# Nanobody mutations at a hydrophobic site on FabZ

The target, 3-hydroxyacyl-[acyl-carrier-protein] dehydratase FabZ: MINIPDFLSHSFPFLLVEKVISYKKNKYLYASKKIVNNDFFLNIHYPERPIFPGSIILEIIAQSSGLLEFVSNGKLKKNEIYYLYKVNTLNFRSPIIVNNILVIKVFVNRSRNNITKFKGYITVEQKIVCNFYISCVRKFIN

The starting nanobody (VHH): EVQLVESGGGVVQPGGSLRLSCVASRITFFTGPRAWYRQTPGNQRDWLATIFSMGGTYYADSVKGRFTVSRDNAKNTVYLQMNSLRPEDTALYYCRDLYTGYWGQGTLVTVSS

This is the structural model for those sequences.
């Protein structure tokens, strides 16, 4: 299992996460992403304003956590939304730079009601460069 | 399929302000990054600003300091506050969902005296 599931690839061709390395429903998801110059922000001009690595990394973390939610509990139902509610922890141990290949390892820490808490870390060349703990909400739109 | 509807365009004098809105619906994955673009006739769409899921923002140099993007995730809405408008800001303004690549239909902004 080395690629993003087909239904995500067809529906979301501009995902930041490039591969799903492995997953187990309601437990974990390992994903990968290569950091490239002018990455994924279609028509975003890197020379005008550098994109802060922290903002990109957080989005990759949120996306990887969302993929785990999707493979665990399925697509959003009609009038449902799913969004990143809270960043409890985001610690960078080493800089993340262009050409790094990130392995994002996301684990379900707690799931109660409509809130799921994900924990995990990112490695570059098997060294932990970032650890995180986030909360996401899945609910119906009023 | 994601649907994006821009609003808030209109006619304003140089130095004026406008606030654009982009409401998204029919999202089938988590709420993600959005971007604003603009287009003048005969030209490609120019990127203006991007906003990420938790509100991190990035701007093109041409609008930095004058435009501010923000979002309300619970309403699936992003905003573009445009201040100190200039005649060269006259364009059709588009919102884009960056996961699907879908565009809204645009809202026209005209800056003229």
């Amino acid at each position: 299992m080395i690629n993003i599931p087909d239904f995500l690839s067809h529906s979301f061709p501009f995902l930041l996460v490039e591969k799903v390395i492995s997953y187990k429903k309601n437990k974990y998801l390992y994903a990968s992403k290569k950091i490239v110059n002018n990455d994924f922000f279609l028509n975003i001009h890197y020379p005008e304003r550098p994109i802060f690595p922290g903002s990109i990394i957080l989005e990759i973390i949120a996306q990887s956590s969302g993929l785990l939610e999707f493979v665990s509990n399925g697509k959003l139902k009609k009038n449902e939304i799913y969004y990143l509610y809270k960043v409890n922890t985001l610690n960078f141990r080493s800089p993340i730079i262009v050409n790094n290949i990130l392995v994002i390892k996301v684990f379900v820490n707690r799931s109660r009601n409509n809130i799921t808490k994900f924990k995990g870390y990112i490695t570059v060349e098997q060294k932990i460069v970032c650890n995180f703990y986030i909360s996401c909400v899945r609910k119906f739109i009023n | 399929e994601v649907q994006l509807v821009e609003s808030g365009g209109g006619v304003v004098q140089p130095g004026g302000s406008l606030r654009l809105s982009c409401v998204a619906s029919r999202i089938t994955f988590f709420t993600g990054p959005r971007a604003w673009y603009r287009q003048t006739p005969g030209n490609q769409r120019d990127w203006l600003a991007t906003i990420f899921s938790m509100g991190g923002t990035y701007y093109a140099d041409s609008v930095k300091g004058r435009f501010t993007v923000s979002r309300d995730n619970a309403k699936n809405t992003v905003y573009l506050q445009m201040n100190s408008l200039r005649p060269e800001d006259t364009a059709l303004y588009y919102c884009r969902d960056l996961y699907t690549g879908y565009w809204g239909q645009g809202t026209l902004v005209t800056v003229s005296s």

The site spanned a target loop carrying Phe12, Phe14 and Leu15, helical stretches around Phe41 and from Ser55 to Phe70, and a strand running from Tyr82 to Val87. It was largely hydrophobic, with Glu59 and Gln63 offering polar groups. All three of the binder's CDR loops reached it, along with some framework residues.

Every structure and binding outcome here came from computation, with nothing measured in the lab. Residues are numbered sequentially along each chain, without an antibody numbering scheme. All mutations were in the binder, and each trial was compared with the reference, meaning the best design up to that point.

## The binder's loops and the target's phenylalanines

Trial 1 combined Ile27 to Leu, Tyr58 to Arg and Tyr99 to Thr, and computed binding went up. In CDR2, Arg58 packed on target Tyr46, whereas the tyrosine had only grazed the surface, and framework Trp47 gained target His45. In CDR3, Thr99 gave up the tyrosine's hydrogen bonds to target Phe14, Glu59 and Gln63. CDR1 position 27 stayed peripheral. The new packing may have outweighed the losses, but no single mutation could be credited. All three were carried forward.

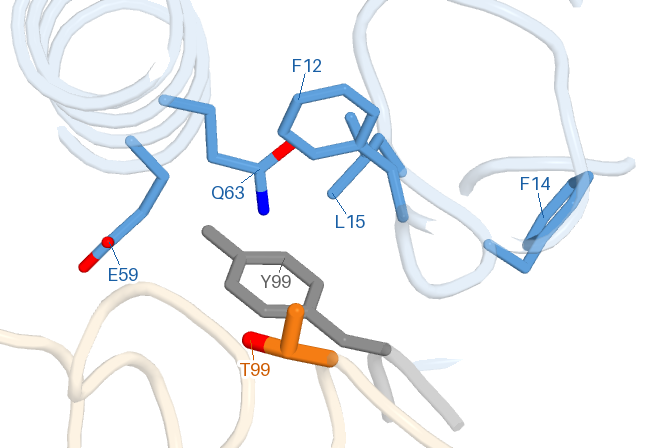
Tyr99 to Thr beside target Phe14, Glu59 and Gln63, with the old side chain gray, the new one orange and target residues blue. Throughout, dashed lines are the polar contacts of just the one model drawn; only those that persist from model to model count as bonds in the text.

Trial 2, Thr28 to Pro in CDR1, was predicted to improve binding. The threonine had only brushed target Phe70 and Leu76, while the proline packed on target Phe12. Proline offers a nonpolar ring and restricts the backbone, so it may have both covered the aromatic surface and steadied the loop. This became the reference.

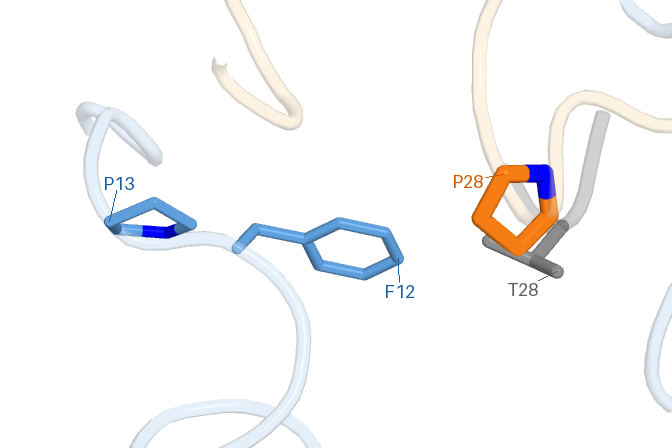
Thr28 to Pro near target Phe12 and Pro13.

Trial 3 made Leu27 to Ile, Gly32 to Val and Leu98 to Trp, and predicted binding was far weaker. The variant could not be placed reliably on the target. In the reference, binder Leu98 had rested on target Phe40 and Phe41, and binder Gly32 had lain near target Glu59. Added bulk at either position might have crowded the interface.

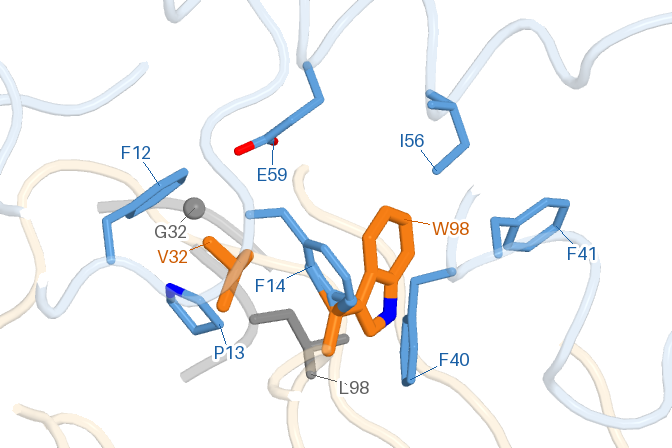
Leu98 to Trp and Gly32 to Val, with target Phe40, Phe41 and Glu59.

With Met54 to Trp, Thr99 to Leu and Gly101 to Tyr in trial 4, the modelled interaction got weaker. Binder Met54 had lain against target Leu58, Leu84, Tyr85 and Val87. Tryptophan kept Leu58 and hydrogen-bonded to the backbone of target Ser55, but left the strand. Binder Leu99 preserved the threonine's contacts, by now packing on target Phe12 and a backbone bond to Phe14, and binder Tyr101 added target Pro13 and Phe40. The lost strand packing was a plausible cause, though it was not isolated.

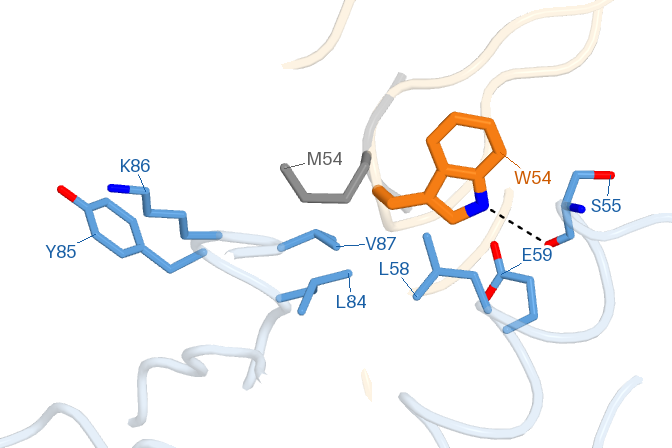
Met54 to Trp among target Ser55, Leu58, Leu84, Tyr85 and Val87.

Trial 5, Leu98 to Ile in CDR3, was computed to be unfavorable. Leucine had packed on both target Phe40 and Phe41, but isoleucine held only Phe41. The two side chains are isomers, so shape probably mattered: leucine branches farther from the backbone and could apparently bridge both rings.

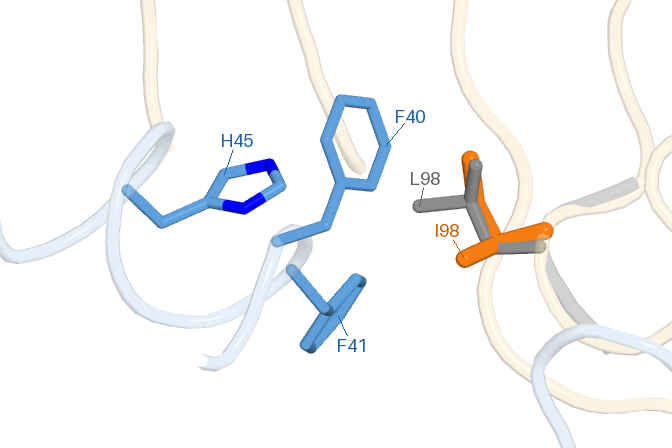
Leu98 to Ile beside target Phe40 and Phe41.

## CDR1 and CDR3 around target Gln63

In trial 6, Phe29 to Ser sent computed binding sharply down. The CDR1 phenylalanine had filled a pocket formed by target Phe7, Phe12, Leu15, Gln63, Gly66, Leu67 and Phe70. Serine made only glancing contact with target Ser9 and Leu76. The nanobody shifted, and binder Pro28 came off target Phe12. A small polar group presumably could not replace the ring as a hydrophobic anchor.

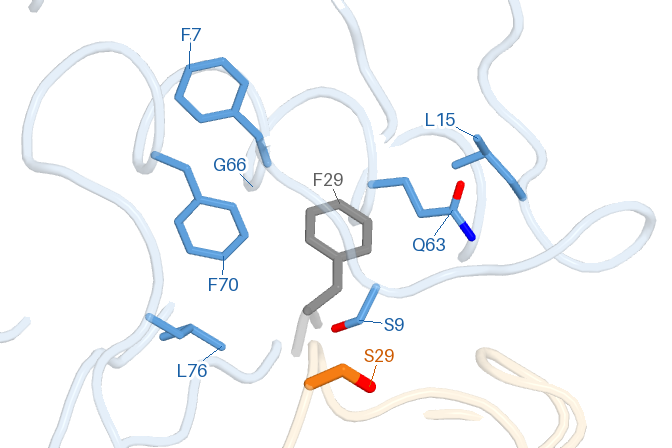
Phe29 to Ser, with target Phe7, Leu15, Gln63, Gly66 and Phe70.

Trial 7 brought together Phe30 to Ile, Pro33 to Leu and Thr99 to Ser, and was predicted to impair binding severely. Binder Phe30 had packed on target Ala62, Tyr82, Tyr83, Leu84 and Cys136, whereas isoleucine made just a backbone hydrogen bond to Tyr82. Binder Leu33 kept the proline's partners, and binder Ser99 bonded to target Leu15 and Gln63 instead of Phe14. Binder Phe29 also lost target Phe12 and Leu15, suggesting that CDR1 had been unseated.

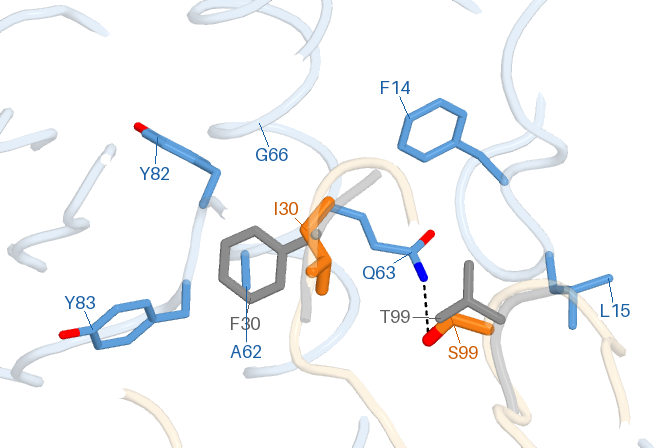
Phe30 to Ile and Thr99 to Ser, with target Leu15, Ala62, Gln63 and Tyr82.

Gly32 to Thr and Thr99 to Ile, in trial 8, made the modelled interaction much weaker. Binder Thr32 found no steady partner. Binder Ile99 packed on target Leu15, Leu16 and Phe41, but lost target Phe12 and the backbone bond to Phe14. Binder Phe52 also left target Glu59. As in trial 3, a branched residue had replaced a glycine that might have been needed for the loop's shape, although other mutations accompanied it both times.

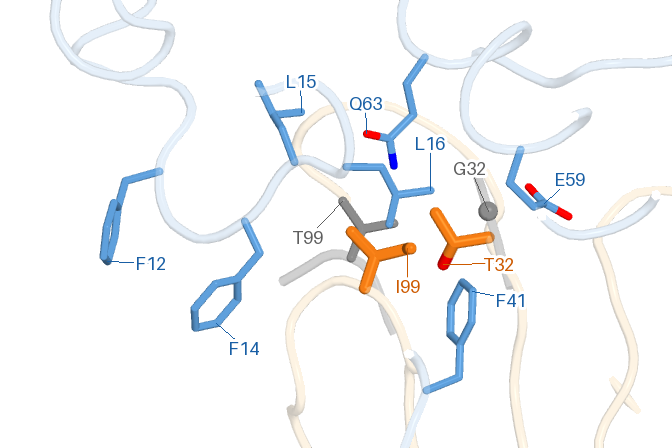
Thr99 to Ile and Gly32 to Thr, with target Phe14, Leu15, Phe41 and Glu59.

## CDR1 and CDR2 along the helix and strand

Trial 9 changed Ser53 to Lys in CDR2, and predicted binding became far weaker. Serine had hydrogen-bonded to target Glu59 through both backbone and side chain, and had packed on target Leu84. Lysine could in principle pair with the glutamate, but no dependable binding arrangement emerged. Its long side chain probably did not fit where the serine had sat.

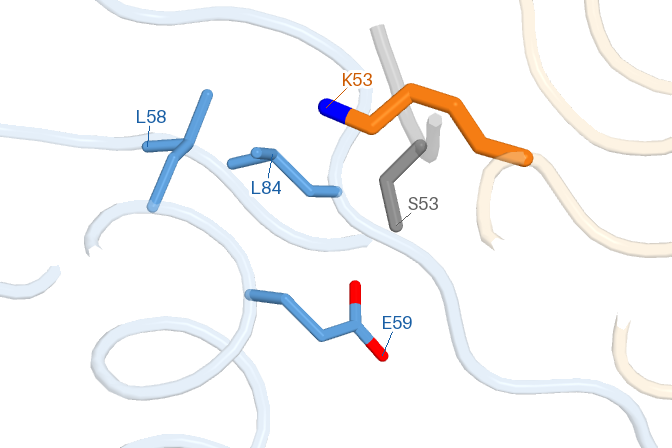
Ser53 to Lys near target Leu58, Glu59 and Leu84.

Trial 10 combined Pro33 to Tyr, Phe52 to Tyr and Arg96 to Ala, which were together computed to be highly unfavorable. Binder Pro33 had packed on target Phe41 and Glu59, binder Phe52 on target His45 and Glu59, and binder Arg96 on target Phe14. The variant's position was too uncertain to show whether crowding, an extra hydroxyl or lost packing was responsible.

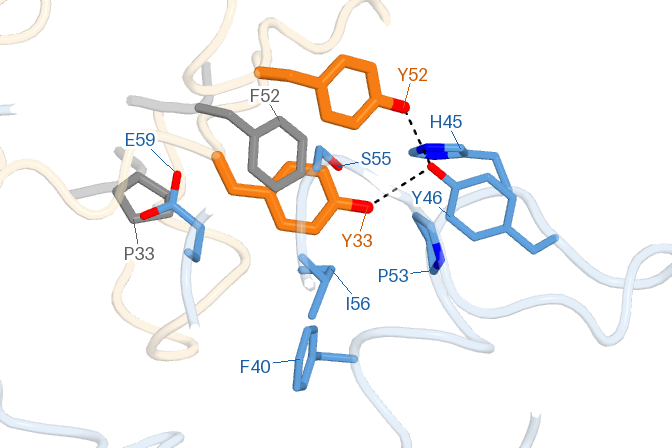
Phe52 to Tyr and Pro33 to Tyr, with target His45, Ile56 and Glu59.

After Phe29 to Val in trial 11, computed binding fell steeply. No trustworthy complex was obtained. Valine is hydrophobic but short, and probably could not fill the pocket between target Phe12, Leu15, Leu67 and Phe70. Taken with the serine result, this suggested that the pocket needed bulk as well as nonpolar character.

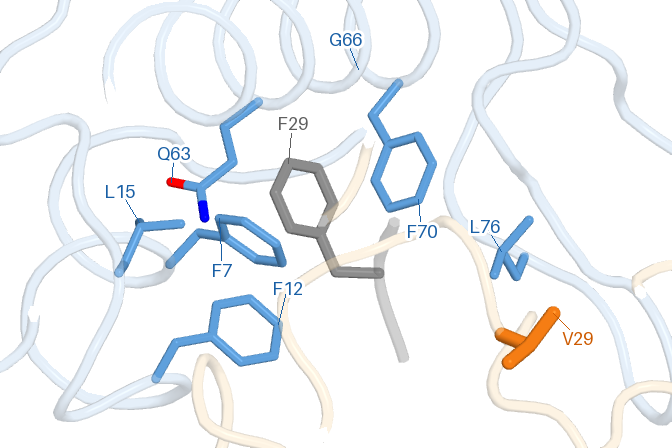
Phe29 to Val laid onto the reference pose, with target Phe12, Leu15 and Phe70.

Trial 12 paired Phe30 to Met with Thr31 to Val, and predicted binding was stronger. Binder Met30 kept target Ala62, Tyr82 and Tyr83 but gave up Leu84 and Cys136. Binder Val31 retained the backbone hydrogen bond to target Tyr82 and the packing on Tyr83, while losing the threonine's side-chain bond. The contacts did not explain the gain, although a flexible methionine and a nonpolar valine may have fitted more comfortably. Both mutations joined the reference.

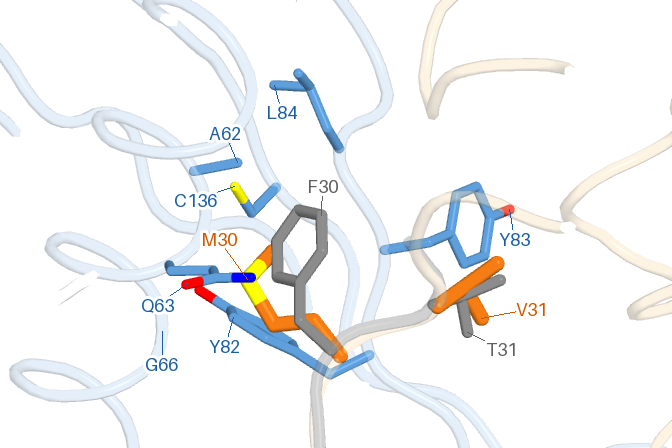
Phe30 to Met and Thr31 to Val, with target Ala62, Tyr82, Tyr83 and Leu84.

For trial 13, Met30 to Ile, Pro33 to Leu and Thr99 to Tyr, the modelled interaction got far weaker. The complex was too uncertain for new contacts to be read. The replaced residues had engaged target Ala62 and the strand, Phe41 and Glu59, and Phe12 and Phe14, respectively. Binder Ile30 and Leu33 had also appeared together in trial 7, casting suspicion on that pair without separating them.

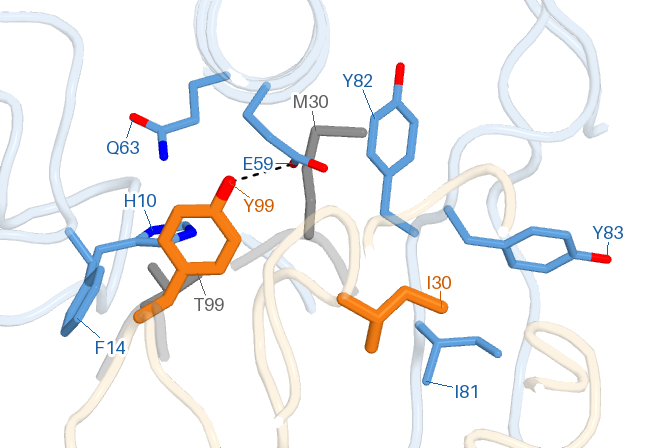
Met30 to Ile and Thr99 to Tyr, with target Phe14, Gln63, Tyr82 and Tyr83.

## CDR2 around target Glu59

Trial 14, Ser53 to Asn, left predicted binding about the same. Asparagine preserved both the backbone and side-chain hydrogen bonds to target Glu59 and added packing on Glu59 and Leu84. Binder Met30 also reached target Leu84 and Cys136. A compact polar residue seemed able to do the serine's job, but the extra contacts brought no clear benefit, so Ser53 stayed.

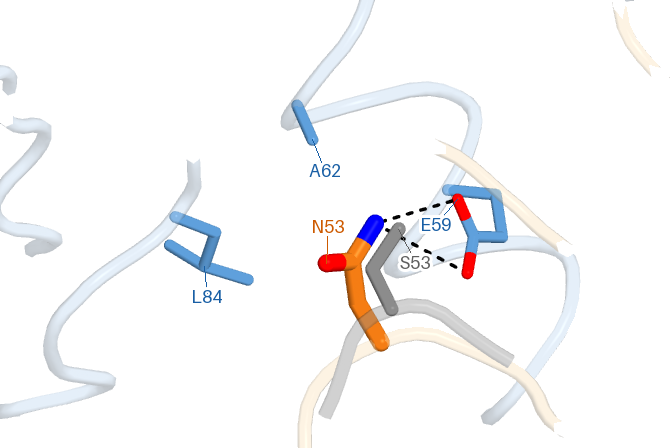
Ser53 to Asn beside target Glu59, Ala62 and Leu84.

Ser53 to Arg, in trial 15, was predicted to impair binding greatly. Arginine formed a salt bridge with target Glu59 and packed on target Ala62 and Leu84, but the serine's hydrogen bonds were gone. Binder Trp47 and Arg58 lost contacts with target His45, and binder Phe52 left Glu59. Accommodating the long side chain apparently cost more than the charge pair returned.

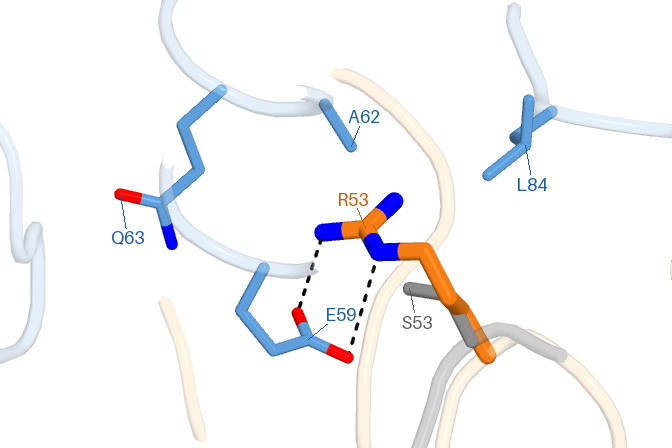
Ser53 to Arg, with target Glu59, Ala62, Gln63 and Leu84.

Trial 16 tested Met54 to Arg, and computed binding went far down. The variant had no credible placement. Methionine's flexible, uncharged chain had suited the patch formed by target Leu58, Leu84, Tyr85 and Val87. Arginine would probably have pushed a charge into nonpolar surroundings, next to the positively charged target Lys86.

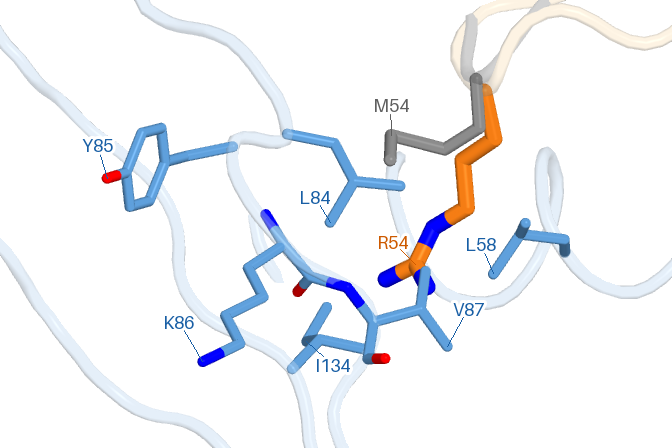
Met54 to Arg laid onto the reference pose, with target Leu58, Leu84, Lys86 and Val87.

In trial 17, Ser53 to Met made predicted binding much weaker. Methionine kept the backbone bond to target Glu59 and packed on target Ala62 and Leu84, but lost the side-chain hydrogen bond. Contacts rearranged elsewhere, with binder Pro28 leaving target Phe12 and binder Pro33 trading target Phe41 for Leu42. Since methionine is neutral, length was a likelier common problem at position 53 than charge.

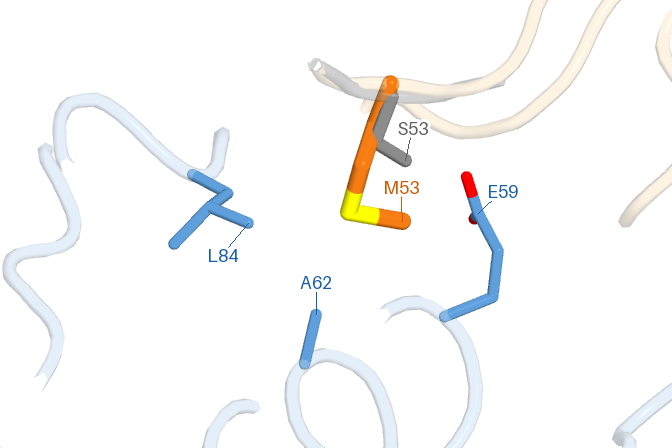
Ser53 to Met near target Glu59, Ala62 and Leu84.

Trial 18 combined Phe52 to Trp, Arg96 to Asp and Leu98 to Ser, a set computed to be strongly unfavorable. Its binding geometry remained unresolved. Binder Phe52 had packed on target Ser55, Ile56 and Glu59, binder Arg96 on target Phe14, and binder Leu98 on target Phe40 and Phe41. The larger ring, the reversed charge or the lost hydrophobic side chain could each have contributed.

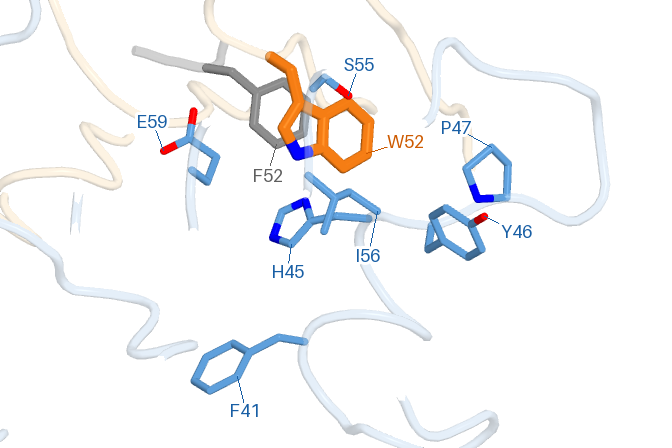
Phe52 to Trp among target His45, Ser55, Ile56 and Glu59.

## The interface as a whole

The best design was the reference from trial 12, carrying Leu27, Pro28, Met30, Val31, Arg58 and Thr99. Its predicted binding was far stronger than that of the starting nanobody, and its interface was modelled with confidence.

Its sequence: EVQLVESGGGVVQPGGSLRLSCVASRLPFMVGPRAWYRQTPGNQRDWLATIFSMGGTRYADSVKGRFTVSRDNAKNTVYLQMNSLRPEDTALYYCRDLTTGYWGQGTLVTVSS

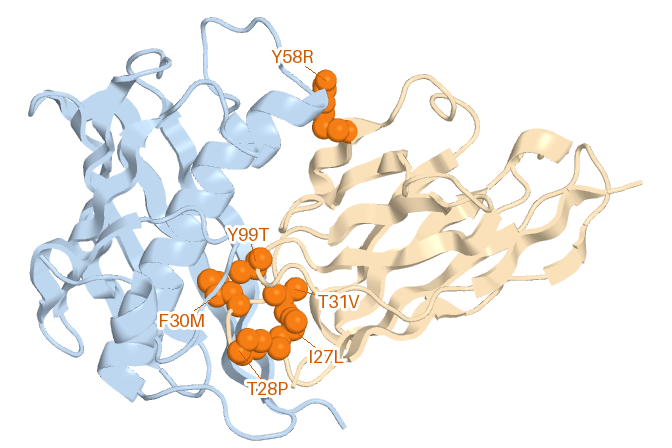
The whole final complex, with the target pale blue, the binder pale orange and side chains that differ from the start as orange spheres.

The predictions favored a large aromatic anchor, binder Phe29, in the pocket lined by target Phe12, Leu15, Leu67 and Phe70, with binder Pro28 against Phe12. They favored the slender binder Met54 between target Leu58 and the strand, and binder Leu98 across target Phe40 and Phe41. At target Glu59, they preferred a small hydrogen-bonding residue at binder position 53, either Ser or Asn.

Other favored choices came in groups: binder Met30 and Val31 along target Tyr82 and Tyr83, and binder Arg58 at target His45 and Tyr46 together with Thr99 at target Phe14. Backbone hydrogen bonds from binder positions 31 and 99 tied those loops to the target.

The clearest things to avoid in the binder were a small residue at 29, a long one at 53, arginine at 54 and isoleucine at 98. Replacing Gly32, Pro33, Phe52 or Arg96 also accompanied much weaker predicted binding, though only in combinations. Overall, the predictions favored side chains that fitted without disturbing their neighbors over those that merely added contacts.